Designing a nanobody against a Campylobacter thermonuclease family protein

Target, a thermonuclease family protein from Campylobacter: MIDGDTLDILSVRGQERVRIYGIDAPELGQEFGLQSKTYLQQLVLNQKLTIFYKDKDRYDRIVARITRREEDVGKRLVSEGYAWAYWAKNYELEQMKAKEQKKGLWRAKNPKEPSKWRKANR

Starting nanobody, numbered sequentially rather than by an antibody scheme: QVQLQESGGGLVQPGGSLRLSCAASGFTISTYNVGWFRQAPGKEREFVAASIRSRGTTNYADSVKGRFTISTDNAKNTVYLQMNSLNSGDTAVYYCAAWERRPLRGGGFVVSNYWGQGTQVTVSS

Modelled complex:
Amino acid sequence: MIDGDTLDILSVRGQERVRIYGIDAPELGQEFGLQSKTYLQQLVLNQKLTIFYKDKDRYDRIVARITRREEDVGKRLVSEGYAWAYWAKNYELEQMKAKEQKKGLWRAKNPKEPSKWRKANR
Amino acid sequence: QVQLQESGGGLVQPGGSLRLSCAASGFTISTYNVGWFRQAPGKEREFVAASIRSRGTTNYADSVKGRFTISTDNAKNTVYLQMNSLNSGDTAVYYCAAWERRPLRGGGFVVSNYWGQGTQVTVSS
């Protein structure tokens, strides 16, 4: 487990890295980053996961939608306030509801987008 | 519920030996790839040894070849790692893992990746 939107899976040649499509979790050094990582870990560790391959990025990560017991993991993370909807499409409604209900990272007064945090911190 | 539980770690002198055990429950190890990984403080988890079911082969990291042996006892649903000629570079938390990947109709695949909680091996002095 690397952070709140990326996980490792095992293969015959070692480990492969999977980036969850459509979300952006707080970075590990960012506020709520460890909580986001921990939540994803608890959700997926030692579970059967279905991987719907979308792409491979320039860092050689699998970019994919992931389900556990047919529940969309990315949707769950955004709905519960452990990640931002990334790009304006898949999880916008879930993010709006999480903000409205002050879930997770939305309990902070002015949560910073991970992309903006990354710019400000190198 | 799926569980892997390691045991057999401890403190050992350089040149000594240990045998790690990993008991599985909630699934049958004979249908899975099984293996051992380790993580030293401040380092990423690294591969140690694996038994690959589909190929009937064993693989080892270069750093442990000739010193470590992975084995299984299917009747006990248990994976072992025999570690001989230990040196300080072998100090780490050792994790047992079991995994398989199955393609699905319609372009997905299922992964089952199970990890134990780890057992500490310390090679002192």
């Amino acid at each position: 487990m690397i952070d709140g939107d990326t996980l490792d899976i095992l293969s015959v040649r070692g480990q492969e890295r999977v980036r969850i499509y459509g979300i952006d979790a707080p970075e590990l050094g960012q506020e709520f980053g460890l909580q986001s990582k921990t939540y994803l870990q608890q959700l997926v560790l030692n579970q059967k996961l279905t991987i719907f391959y979308k792409d491979k990025d320039r860092y050689d990560r699998i970019v994919a939608r992931i389900t556990r017991r047919e529940e969309d993991v990315g949707k769950r993370l955004v709905s519960e306030g452990y990640a931002w909807a990334y790009w304006a499409k898949n999880y916008e409604l879930e993010q709006m509801k999480a903000k409205e209900q002050k879930k997770g990272l939305w309990r902070a007064k002015n949560p910073k987008e991970p992309s903006k945090w990354r710019k400000a911190n190198r | 519920q799926v569980q892997l539980q390691e045991s057999g770690g401890g403190l050992v002198q350089p040149g000594g030996s240990l045998r790690l055990s990993c008991a599985a429950s909630g699934f049958t190890i004979s249908t899975y790839n099984v293996g051992w990984f380790r993580q030293a403080p401040g380092k990423e988890r690294e591969f140690v040894a694996a038994s690959i079911r589909s190929r009937g082969t064993t693989n080892y990291a270069d750093s442990v070849k000739g010193r470590f042996t992975i084995s299984t006892d299917n009747a006990k649903n248990t994976v072992y790692l025999q570690m001989n000629s230990l040196n300080s570079g072998d100090t780490a938390v050792y994790y047992c893992a079991a995994w398989e990947r199955r393609p699905l109709r319609g372009g997905g695949f299922v992964v089952s990746n199970y990890w134990g909680q780890g057992t500490q091996v310390t090679v002192s002095s």

The structures and binding effects described here, however plausible, are computed and have not been measured.

Trial 1. L104M is predicted to be tolerated, with no real gain, so the starting design remains the incumbent. In the binder's CDR3, L104 only grazes target T50, while methionine lies against both T50 and F52. The added contact seems to count for little.

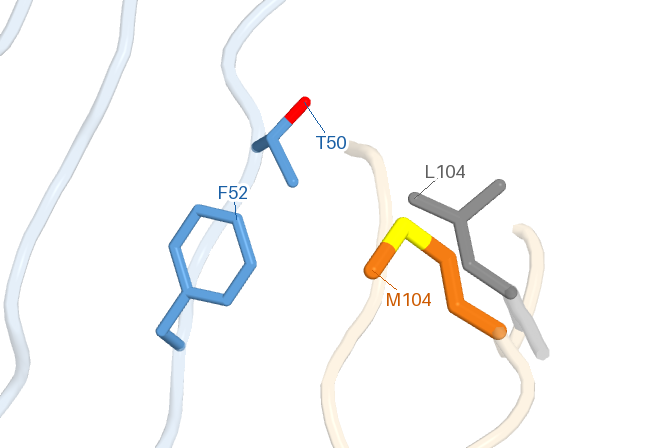
L104M beside target T50 and F52, with the old side chain gray, the new one orange and target residues blue. These views use one predicted model apiece and draw its polar contacts as dashes; a bond that most other predictions lack is treated as absent in the text.

Trial 2. With N113F+Y114F, predicted affinity falls sharply, and the pair is dropped. In the incumbent's CDR3, N113 touches target I9 and L10 and hydrogen-bonds to the L10 backbone, while Y114 rests on target N46. Phenylalanine has no side-chain group to make that bond, but the variant has no reliable pose and neither substitution can be singled out.

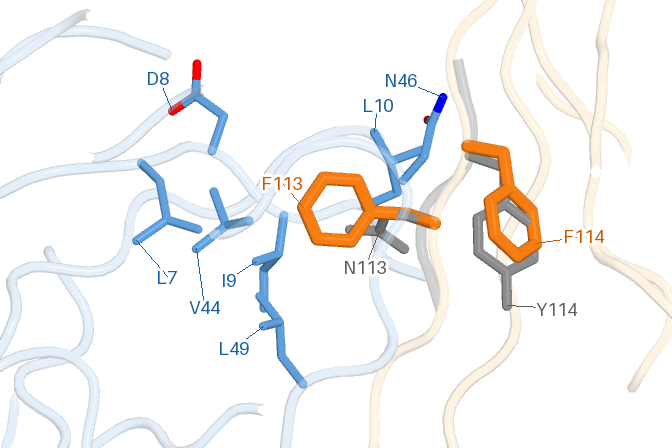
N113F+Y114F near target I9, L10 and N46.

Trial 3. Y114V scores below the incumbent and is discarded. Valine scarcely reaches target N46. Binder W99 and N113 also lose their hydrogen bonds to the backbone of target S11 and L10, although framework F37 picks up target G14. A large side chain at 114 may help seat the surrounding loop.

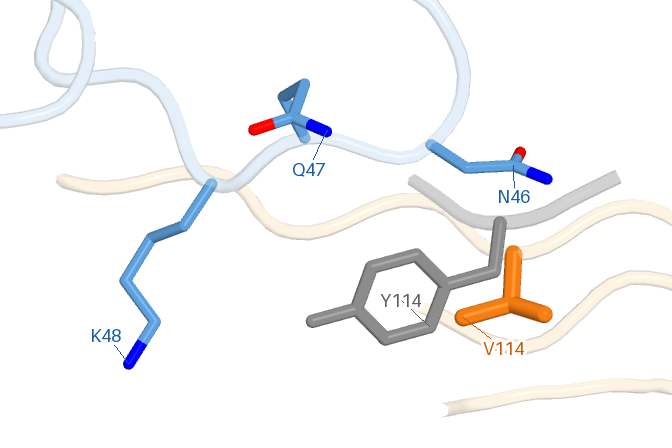
Y114V beside target N46, Q47 and K48.

Trial 4. Y114W increases predicted affinity and becomes the incumbent. Tryptophan keeps the contact with target N46 and extends across Q47 and K48. Its broader ring probably covers more of this target loop, whose polar side chains also offer methylene groups to lie against.

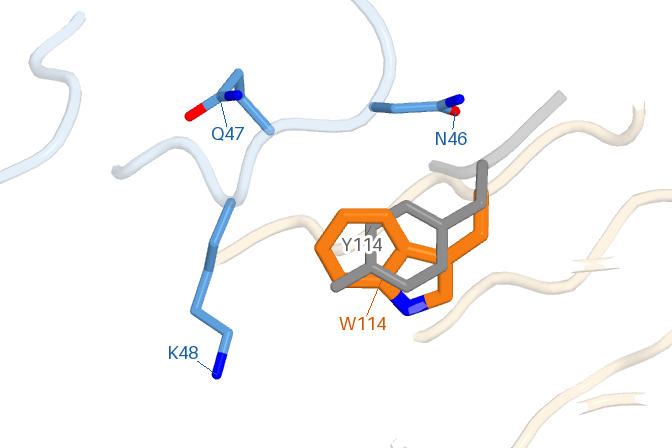
Y114W beside target N46, Q47 and K48.

Trial 5. S112D is disfavored by the calculation and is not kept. Aspartate makes fuller contact with target K48 than this CDR3 serine does, but forms no salt bridge. Binder F109 gains target I62, while N113 loses its hydrogen bond to target L10. That loss may outweigh any benefit of placing an acid near a lysine.

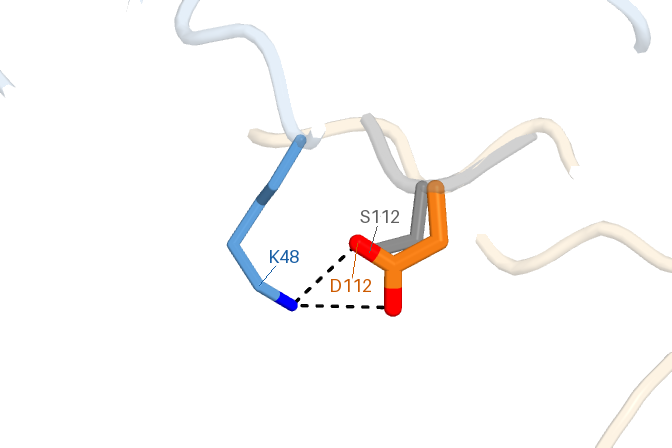
S112D next to target K48.

Trial 6. W99I is predicted to be severely damaging, so W99 stays in CDR3. Isoleucine still touches target L10 and S11, but lacks the indole NH available to bond with the S11 backbone. Losing that bond and the ring's bulk likely explains the drop. A new salt bridge from binder E44 to target R17 and contact from binder F109 to target I62 do not compensate.

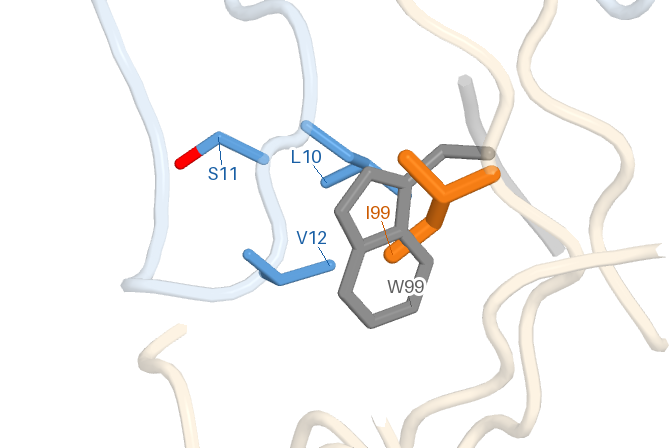
W99I beside target L10, S11 and V12.

Trial 7. F109W+V110K scores level with the incumbent and is not adopted. Both sit in a stretch of CDR3 that pairs with a target strand. W109 keeps the backbone hydrogen bond and side-chain contact with target I51, trading I9 for I62. K110 retains target T50 but loses K48, and binder L104 gains target F52. Both changes may be mild, or their effects may cancel.

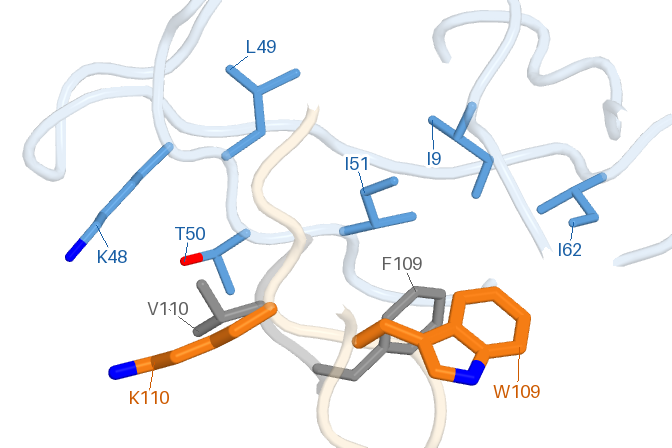
F109W+V110K among target I9, K48, T50, I51 and I62.

Trial 8. Predicted affinity rises with G108S+V111L, and both are carried forward. G108 only brushes target I51 and F52, whereas serine sits against F52 and hydrogen-bonds to the Y53 backbone. L111, like valine, contacts target I9 and pairs backbones with L49. Binder F109 also gains target I62, and R101 gains target S11. The serine's bond is an appealing explanation, but neither substitution is tested alone.

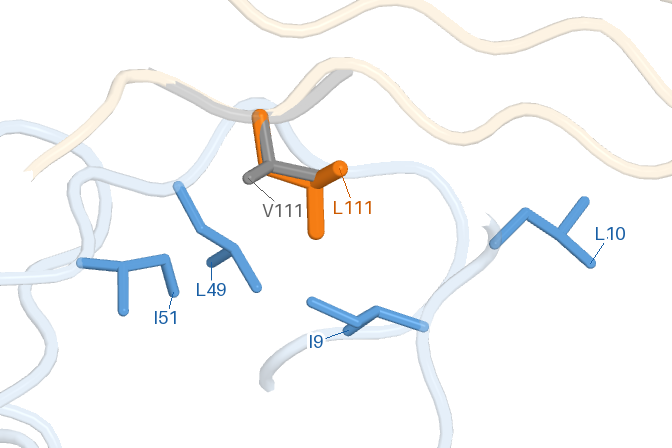
V111L among target I9, L10, L49 and I51.

Trial 9. R101Q is predicted to be advantageous, giving a new incumbent. This CDR3 arginine has a salt bridge to target E16 and a hydrogen bond to the L10 backbone. Glutamine gives these up, keeps S11, and both contacts V12 and bonds to its backbone, while I52 in the binder's CDR2 loses V12. A shorter, neutral side chain may fit better here, and exposed salt bridges often contribute little.

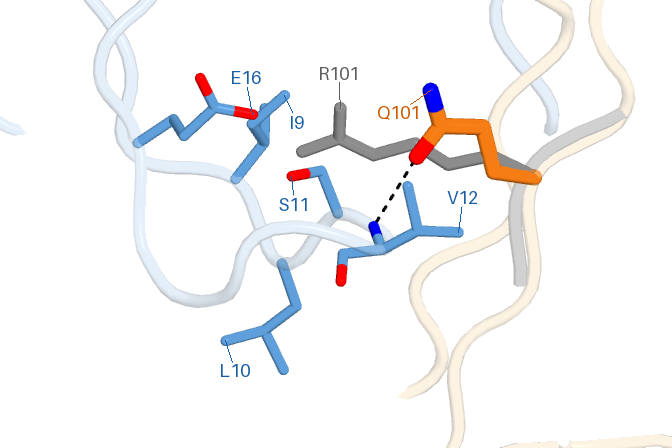
R101Q near target L10, S11, V12 and E16.

Trial 10. N113Q leaves predicted affinity essentially unchanged, so N113 stays. The longer amide preserves the hydrogen bond to target L10, adds one to the D8 backbone and touches I9. Meanwhile, binder Q101 leaves target V12 to bond with the L10 backbone, binder I52 regains V12, and F37 loses target Q15. The gains and losses apparently balance.

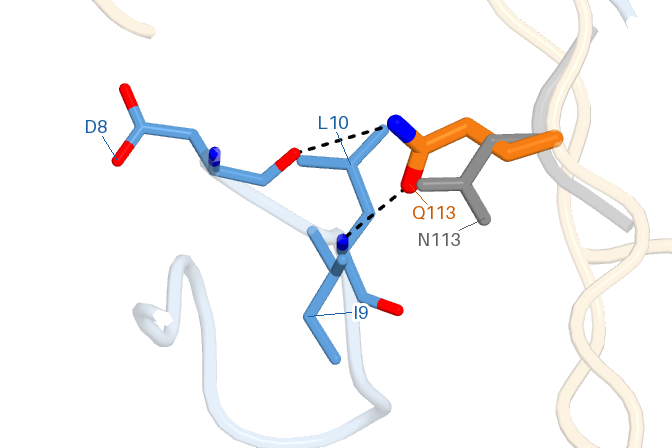
N113Q alongside target D8, I9 and L10.

Trial 11. F109L decreases predicted affinity and is rejected. Backbone pairing with target I51 survives, but leucine rests on Y53 instead of the hydrophobic cluster of I9, I51 and I62. Binder S108 also loses its bond to Y53. An aromatic ring probably fills the space between those isoleucines better.

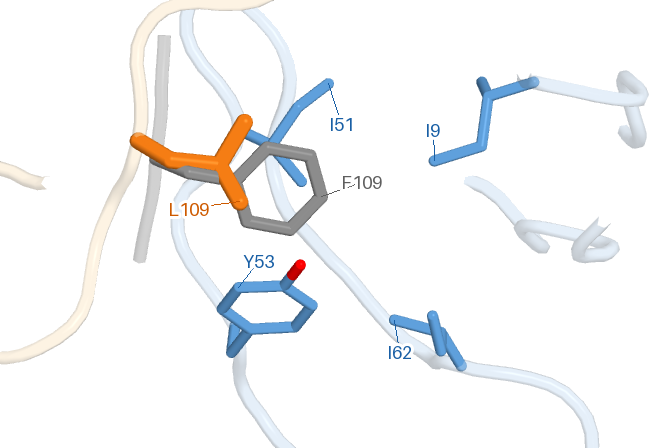
F109L among target I9, I51, Y53 and I62.

Trial 12. F109L+L111M scores far below the incumbent, which stands. L109 retains target I51 but loses I9 and I62. M111 keeps I9 and the pairing with L49 and also reaches S11 and I51, while binder F37 loses target Q15. The drop exceeds that of F109L alone, suggesting that flexible methionine adds a cost in this background despite its wider contacts.

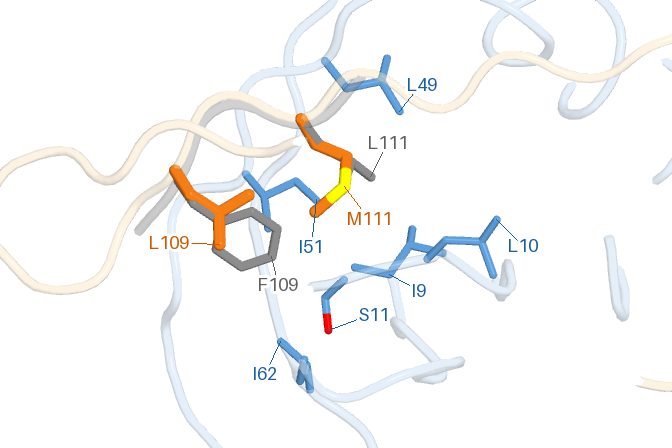
F109L+L111M among target I9, S11, L49, I51 and I62.

Trial 13. The calculation strongly disfavors F109M+W114N, and the incumbent is retained. The pair removes the binder's rings from both the target's isoleucine cluster and its N46 to K48 loop. With no dependable pose, the new contacts are unknown, though the result agrees with the earlier losses from smaller side chains at each position.

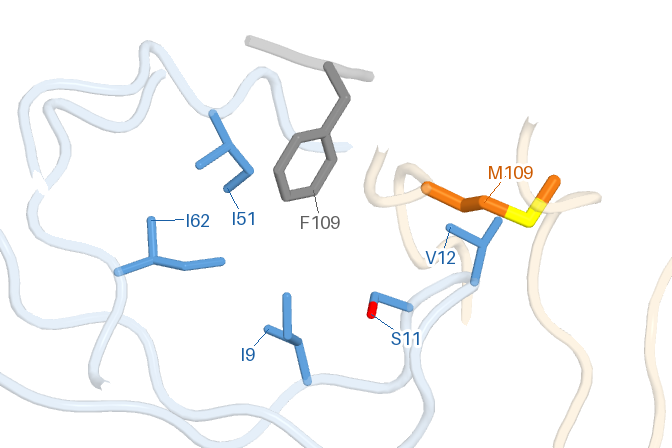
F109M, with the variant overlaid on the earlier design's pose, near target I9, I51 and I62.

Trial 14. Predicted affinity falls steeply with V110Y+L111E, so neither is kept. In the incumbent, V110 touches target K48 and L111 lies against target I9. The variant cannot be placed with confidence. Burying a carboxylate beside isoleucine would be costly, but this pair alone cannot establish the cause.

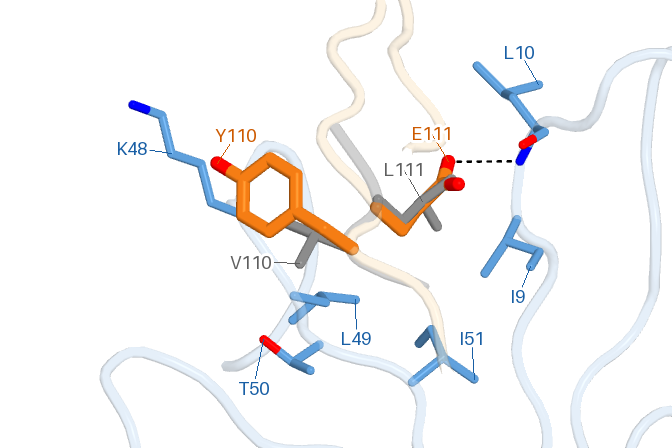
V110Y+L111E near target I9, K48, L49 and T50.

Trial 15. V110Y alone is predicted to be tolerated, without displacing the incumbent. Tyrosine exchanges contact with target K48 for T50. Since neighboring side chains in a strand point opposite ways, 110 probably faces away from the isoleucines and has room to vary. This points to L111E as the main problem in the previous trial.

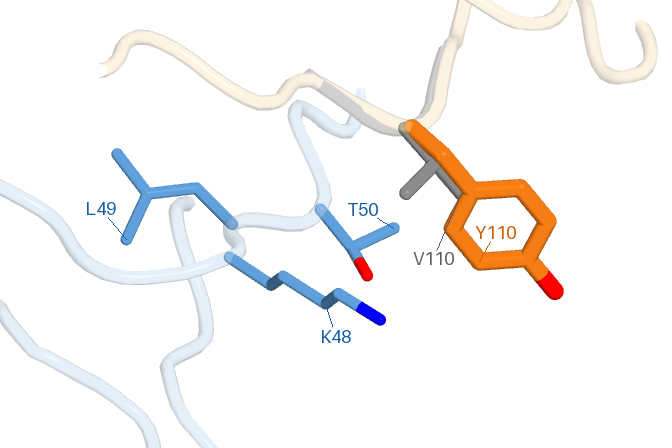
V110Y beside target K48, L49 and T50.

Trial 16. F109T+N113S is predicted to be very damaging and is dropped. T109 keeps only the backbone bond to target I51, and S113 loses the bond to target L10, making just glancing contacts. Binder Q101, S108 and W114 lose their contacts with target V12, the Y53 backbone and Q47, respectively. An E44 salt bridge to target R17, and contacts from binder I52 and R55 to target V12, fail to offset this. Both smaller side chains may contribute.

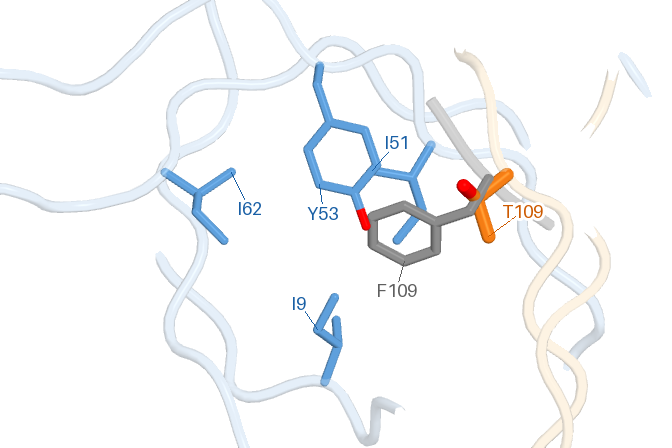
F109T among target I9, I51, Y53 and I62.

The best design overall is the incumbent from trial 9. It carries R101Q+G108S+V111L+Y114W, has a confidently modelled interface, and far exceeds the start in predicted affinity.

Final nanobody: QVQLQESGGGLVQPGGSLRLSCAASGFTISTYNVGWFRQAPGKEREFVAASIRSRGTTNYADSVKGRFTISTDNAKNTVYLQMNSLNSGDTAVYYCAAWEQRPLRGGSFVLSNWWGQGTQVTVSS

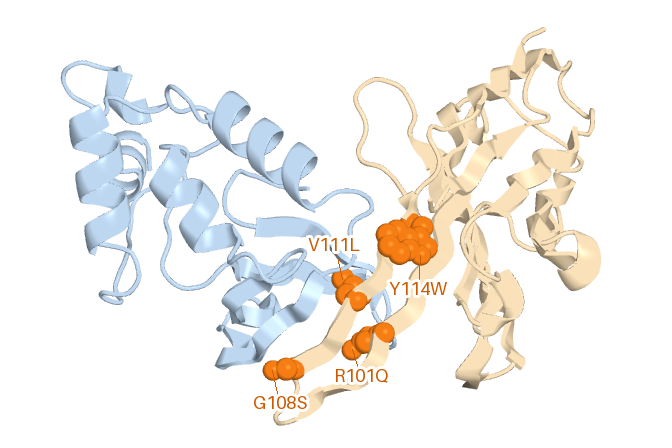
The final complex, with the target pale blue, the binder pale orange and side chains that differ from the start shown as orange spheres.

For this target, the predictions favor a CDR3 whose backbone at 109 and 111 pairs with target I51 and L49. Position 109 suits an aromatic ring against the isoleucine cluster, and 111 a branched hydrophobic side chain against target I9. Serine at 108, reaching the target Y53 backbone, is favored together with L111. Tryptophan is preferred at 114, across target N46 to K48, and at 99, against target L10 and S11.

Neutral amides do well where they can bond to the target's backbone: glutamine at 101, and asparagine or glutamine at 113. Framework F37 and W115 also contact target L10, but are never varied. Positions 104 and 110 appear permissive. The calculations argue against smaller side chains at 99, 109 and 114, against aspartate at 112 and, on evidence from paired substitutions, against glutamate or methionine at 111 and losing the amide at 113.